# Substitutions in an antibody Fv against protein kinase C-binding protein 1

The target is protein kinase C-binding protein 1 from Testudinoidea, possibly a single domain of it.

Target sequence: MIGGLIVDIHGQMHPEQWVELGFTLSKASLNSGKFSASGSSICYLAIQVHSVSFETLLRGSRSLGKFIDEQDNNWYLCVPSPTNPKPKTGSYYNGGFIMKTFGSRYTGIVAAIHIELPQWVRDIKEYPKFCKALARAIINF

Starting Fv, with heavy and light chains each numbered sequentially: VH: QVQLQQSGAELVKPGASVKISCKASGYDFTDYFMNWVKQRPGKGLEWIGQIYIGDDRTNYNGKFKGKATLTADKSSSTAYMQFSSLTSEDSAVYFCARADPYRPFLMEYWGQGTTLTVSS VL: DIQMTQTTSSLSASLGDRVSISCRASQDIGRFVNWYQQKPDGTVKLLIHYTSSLESGVPSRFSGSGFGTDYSLTITNLEQEDIATYFCQQPYGRDRTFGAGTKLEIK

Computed backbone of the complex, before any changes:
């Protein structure tokens, strides 16, 4: 079995300017709480970490959003994360073609996470700081 | 109805510390950011920093790192800003302002301001 | 730091006039511009976010526009209550910079 993590990084121009983390779960499902690990691009990661609930892995104390938000003096605000567990009425991109093709569905053992960066994080002075924060967060994830 | 009531005017000597309060009412205090903003006469506005009340995380404008300390008391729904090593350049009006984490760059509700005068 | 420049510090106009307040950013800020109003008594209010989105309760005679580095706040049919100082803000990142303000007076 071959394992791996694909991180697909894009930019967004949404007024909220969150760091948007996409796991192929729709805004509607995040808002309602009606979702499952099998419907997500991190399904096989959820199976590997069976002592942690999917909710906790997705947006709780063990989530990527939690670990990103903790980096670099807490400058980033992710959705979903413990602070912002759901987008509510805000704009949110959940992932695209790459996520559905290469996520846990196609190869069986590859996790995929879509990240939509706000414009201020894509700035030349900020982006290297974010990349370092992301690398540290992935290690803890 | 959201209200932010700030403590009264302060007159202090250079080198001292001061703590300005901002009492919140009309909403769930722990679910929001509290921002602090400085205004010198004729100089416009400067963002000092923010605290997320729910977990006490703080972020500071680099110009105010080591100068300002943001705290909160959840039981009294009061946010605080403490300044240390005061100089005449710290004489200003200081505002608290609430932001919703779902609209984090929007300071929708502001306190009335607290005038700080640093004078020998 | 991104600088926000309001070159006009004070502006006089008559009731019923149309006025525009300019704001220039030191770099492209992607239309992420807020406008704040500070009344003479010191009270501050958010008017507009994201260049042109009016906040709830803001009269429709206020509008915002801009692209790239050049932004403006326009007030039509000027009223006495519009006497205030107007600040633009780029809310980006770690500095969240304001302009120096433009004071609007009725002559």

All structures and binding effects described here are computed predictions rather than measurements.

Step 1. The heavy Arg57Lys and light Arg94Lys substitutions together sharply reduce predicted affinity. In the starting design, which remains the parent, heavy Arg57 in CDR-H2 rests against target Asn74 and hydrogen-bonds to Thr83. Light Arg94 in CDR-L3 forms salt bridges with target Asp72 and Glu126 and lies against Trp75. Lysine keeps the charge but lacks the flat guanidinium group that may support these contacts. The variant cannot be placed reliably on the target, and the two effects cannot be separated.

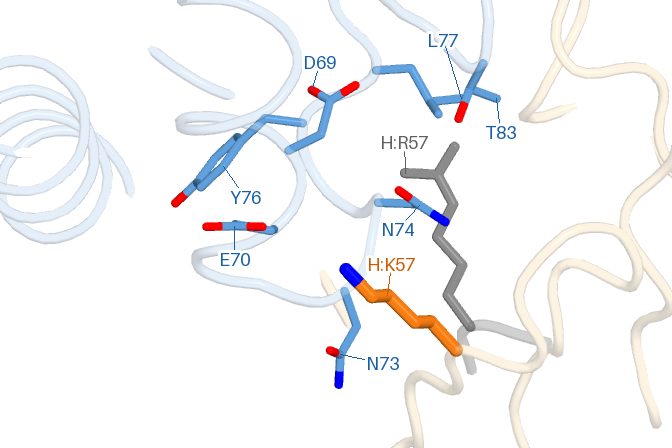
Heavy Arg57Lys near target Asn73, Asn74 and Thr83, with the old side chain gray, the new one orange and target residues blue. Here and below, any dashes link polar atoms that lie close in one sampled model; the discussion ignores those that don't recur across predictions.

Step 2. When introduced into the parent, heavy Pro101Tyr severely impairs predicted binding and is discarded. The backbone of this CDR-H3 proline hydrogen-bonds to target Trp18 and Asn84. No dependable model of the variant complex emerges, but a bulky, less constrained residue may disturb the loop shape behind those bonds.

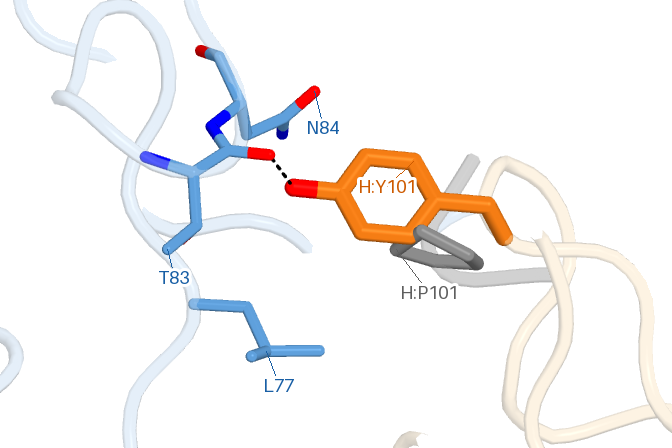
Heavy Pro101Tyr beside target Leu77, Thr83 and Asn84.

Step 3. With light Phe32Glu, the complex is expected to form far less readily, so the parent stays. The CDR-L1 ring lies across target Met13, His14, Pro15, Gln17 and Gln119. Glutamate probably sacrifices this broad contact and partly buries a charge, although the variant's binding geometry is uncertain.

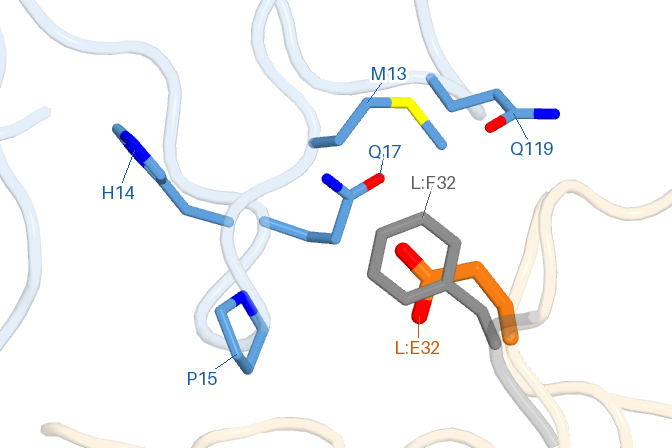
Light Phe32Glu, overlaid on the parent's pose, with target Met13, His14, Pro15, Gln17 and Gln119.

Step 4. Heavy Tyr52His with light Asp28Tyr has essentially no effect on predicted binding, and neither is kept. Either ring at heavy 52, in CDR-H2, rests on target Thr83, while light 28 in CDR-L1 only grazes target Gln119 before and after. New hydrogen bonds from heavy Asp55 and Arg57 bring no evident benefit.

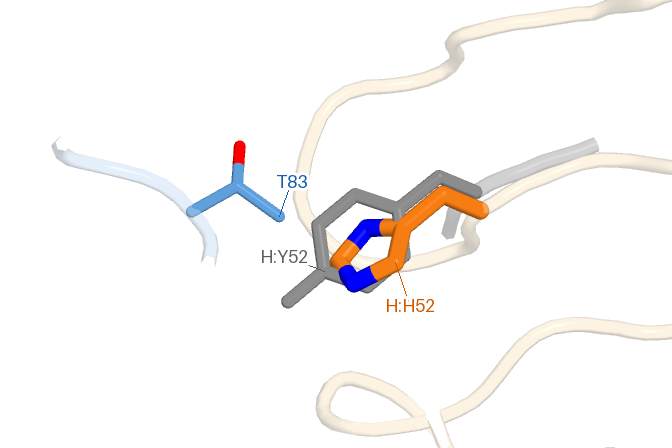
Heavy Tyr52His next to target Thr83.

Step 5. For the variant with heavy Tyr102Val and light Phe32Tyr, predicted affinity improves, making it the new parent. In CDR-H3, valine keeps contact with target Trp18 and Lys88, loses Asn84, and trades a hydrogen bond to the target Lys86 backbone for one from its own backbone to Trp18. Light Tyr32 preserves most of the ring's packing and adds hydrogen bonds to the backbone of target Met13 and His14. The added hydroxyl plausibly suits this exposed loop, but either substitution could supply the gain.

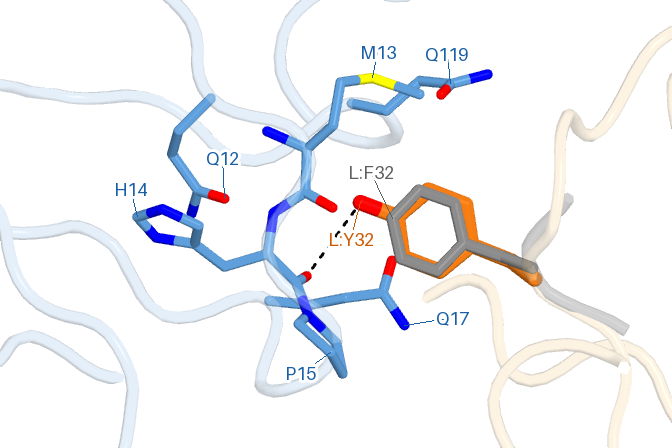
Light Phe32Tyr with target Met13, His14, Gln17 and Gln119.

Step 6. The heavy Asp56Gly, Arg57Lys and Val102Glu substitutions, with light Arg31Ser, reduce predicted affinity and are dropped. Heavy 56 and light 31 make no lasting target contact in either form. Heavy Lys57 leaves target Asn74 and Thr83 for Asn73, while heavy Glu102 retains valine's contacts and adds hydrogen bonds to target Thr89. These mixed changes do not clearly explain the decline.

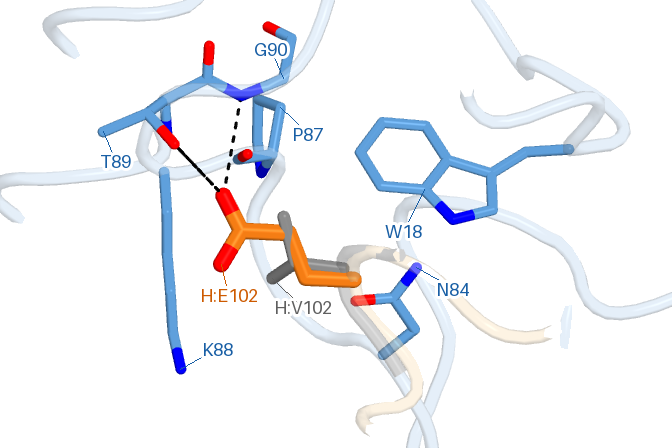
Heavy Val102Glu near target Trp18, Lys88 and Thr89.

Step 7. When introduced together, heavy Val102Asn and light Gly93Thr impair modelled binding, leaving the parent unchanged. Asparagine gains hydrogen bonds to target Asn84, Lys86 and Lys88 but stops packing against Trp18. In CDR-L3, threonine loses glycine's faint contact with target Trp75 and Trp120. Heavy Asn59 also loses its bond to the target Asn73 backbone. The new polar contacts may not repay these losses.

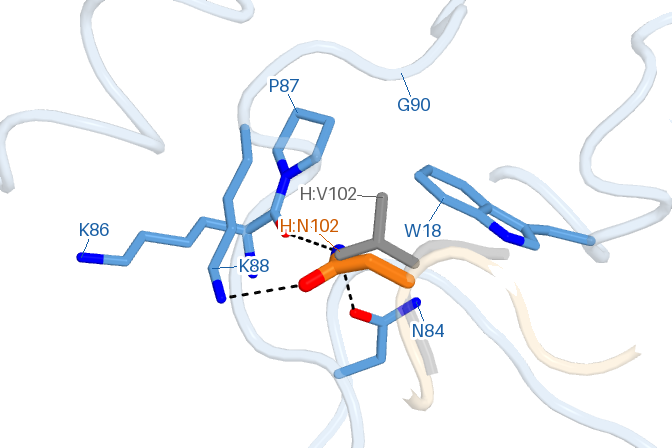
Heavy Val102Asn with target Trp18, Asn84, Lys86 and Lys88.

Step 8. If the parent takes on heavy Gly54Pro, Arg57Lys and Val102Asn plus light Pro91Gly, the complex is predicted to form more readily. All four are carried forward. Heavy Asn102 now keeps the packing against target Trp18 while bonding to Asn84. Heavy Lys57 moves to target Asn73 and the Glu70 backbone, and heavy Pro54, without steady contact, may stiffen CDR-H2. In CDR-L3, light Gly91 forms a backbone hydrogen bond to target Gln17, which proline only brushed. The lysine and asparagine both appeared in poorer variants, so their value may depend on context, or the other two substitutions may carry the gain.

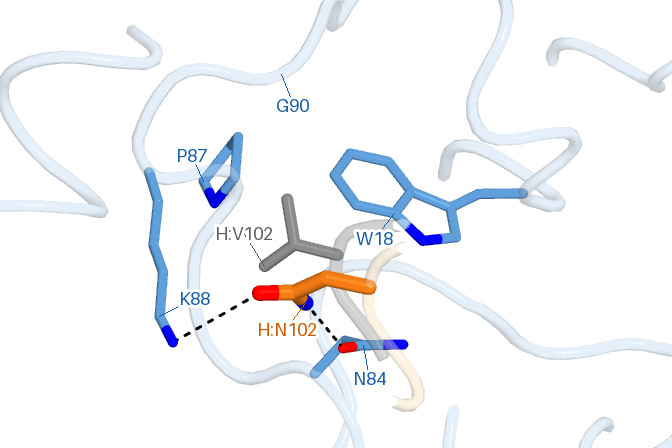
Heavy Val102Asn beside target Trp18, Asn84 and Lys88.

Step 9. Combining heavy Asn59Tyr and Phe105Gln with light Tyr50Gln and Tyr92Phe greatly weakens predicted binding, and the parent stands. Heavy 59 in CDR-H2 loses hydrogen bonds to target Asn73 and Trp75. Light 50 in CDR-L2 loses its bond to the target Met13 backbone, and light 92 in CDR-L3 its bond to target Asp123. Heavy 105 in CDR-H3 exchanges packing against target Gln17 for a bond to the Pro15 backbone. The lost hydrogen bonds are a plausible cause, though none is isolated.

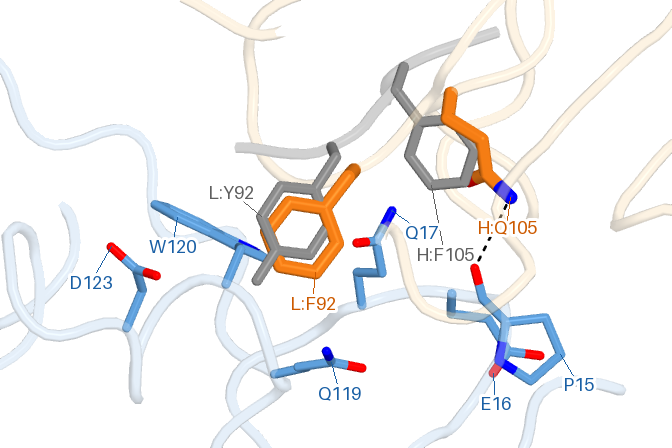
Light Tyr92Phe and heavy Phe105Gln with target Pro15, Gln17, Trp120 and Asp123.

Step 10. For the light Gly91Gln variant, computed affinity declines steeply, so glycine stays. Glutamine retains the backbone bond to target Gln17 and adds a bond to the Pro15 backbone. However, heavy Asn59 and Asn102 lose hydrogen bonds to target Trp75 and Trp18, respectively, and light Tyr32 shifts from target Pro15 to Gln119. A long side chain here appears to unsettle the wider interface.

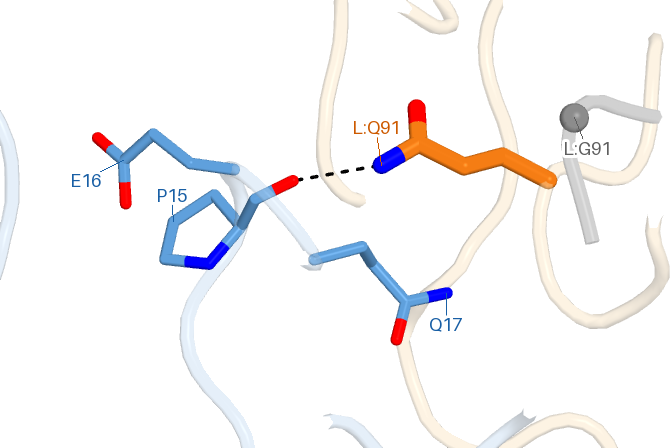
Light Gly91Gln near target Pro15, Glu16 and Gln17.

Step 11. The heavy Phe105Leu and light Tyr50Ile substitutions strongly reduce predicted affinity and are not retained. Leucine scarcely reaches target Gln17, and isoleucine still touches target Pro15 but loses the hydrogen bond to Met13. Heavy Asn102 also loses its bond to target Asn84. Light Tyr50 was replaced in step 9 too, suggesting that it matters, although heavy 105 changed both times.

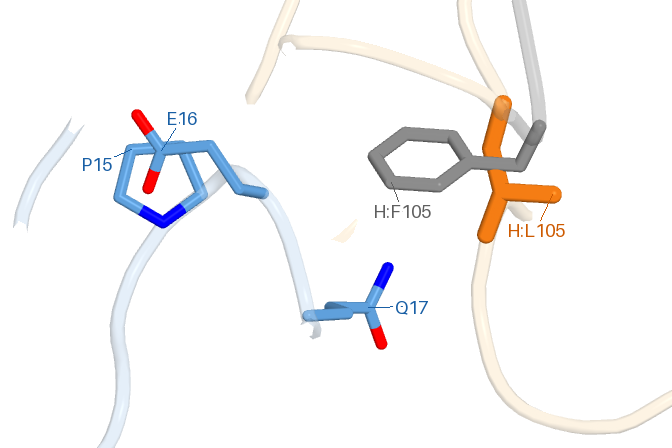
Heavy Phe105Leu beside target Pro15, Glu16 and Gln17.

Step 12. When introduced into the parent, heavy Asn102Ser and Phe105Lys leave predicted binding about the same and are not adopted. Serine stays against target Trp18 without asparagine's hydrogen bonds, and lysine only skims target Gln17, Trp75 and Trp120. Unless the two changes offset each other, neither those bonds nor the phenyl ring seems essential.

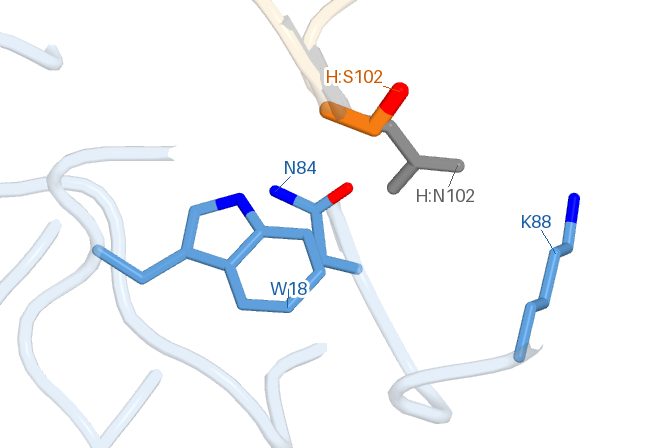
Heavy Asn102Ser with target Trp18, Asn84 and Lys88.

Step 13. Heavy Tyr52His alone has no appreciable effect on modelled binding, and tyrosine is kept. Packing and hydrogen bonding move from target Thr83 to Asn74. This looks like an even exchange, consistent with step 4.

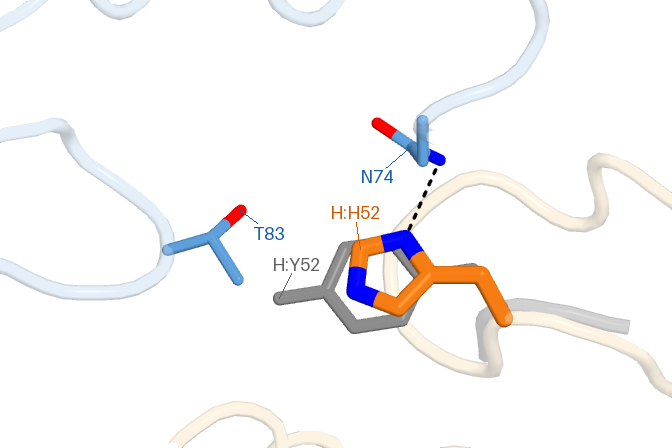
Heavy Tyr52His near target Asn74 and Thr83.

Step 14. For the heavy Phe105Asp variant, predicted affinity improves, and the substitution is kept. Where phenylalanine leaned against target Gln17, aspartate hydrogen-bonds to it, suggesting that a short acceptor suits this polar residue better. Heavy Tyr52 gains contacts with target Leu77 and the Thr83 backbone, and heavy Pro54 reaches target Thr83, while heavy Trp47 and Pro101 lose contacts. The gain belongs to this substitution but may partly reflect that wider adjustment.

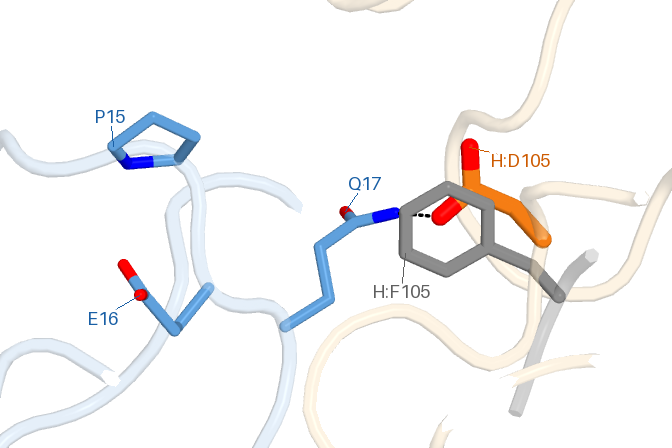
Heavy Phe105Asp with target Pro15, Glu16 and Gln17.

The step 14 variant is the best overall, with a confidently modelled interface and far better predicted binding than the start. It carries heavy Gly54Pro, Arg57Lys, Tyr102Asn and Phe105Asp, and light Phe32Tyr and Pro91Gly.

Final sequence: VH: QVQLQQSGAELVKPGASVKISCKASGYDFTDYFMNWVKQRPGKGLEWIGQIYIPDDKTNYNGKFKGKATLTADKSSSTAYMQFSSLTSEDSAVYFCARADPNRPDLMEYWGQGTTLTVSS VL: DIQMTQTTSSLSASLGDRVSISCRASQDIGRYVNWYQQKPDGTVKLLIHYTSSLESGVPSRFSGSGFGTDYSLTITNLEQEDIATYFCQQGYGRDRTFGAGTKLEIK

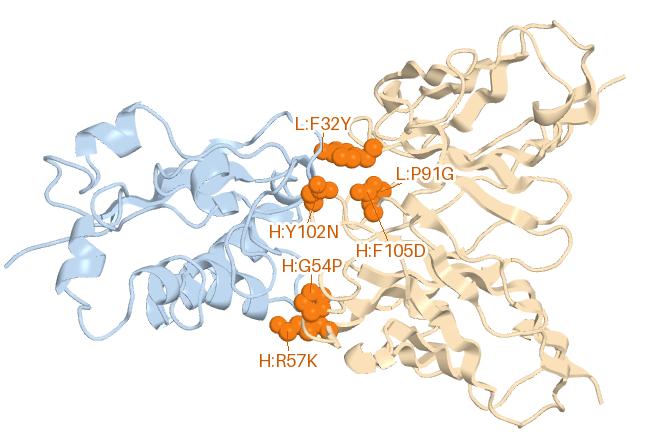
The final complex, with the target pale blue, the binder pale orange and side chains that differ from the start as orange spheres.

Along the target loop from Met13 to Trp18, the predictions favor packing combined with well-placed hydrogen bonds. This means tyrosines at light 32 and 50 against target Pro15, with heavy Asp105 and the light Gly91 backbone bonding to target Gln17. Heavy 101 favors proline over tyrosine, while heavy 102 accepts several compact residues that stay against target Trp18.

Elsewhere, the favored design keeps light Arg94 paired with target Asp72 and Glu126, light Tyr92 against target Trp120 and Asp123, and heavy Asn59 bonded to target Asn73 and Trp75, although these positions were changed only in combinations. Heavy 52 tolerates tyrosine or histidine. The predictions disfavor glutamate at light 32, glutamine at light 91 and, less certainly, removal of light Tyr50. Extra hydrogen bonds are not expected to help reliably when they come at the cost of existing contacts.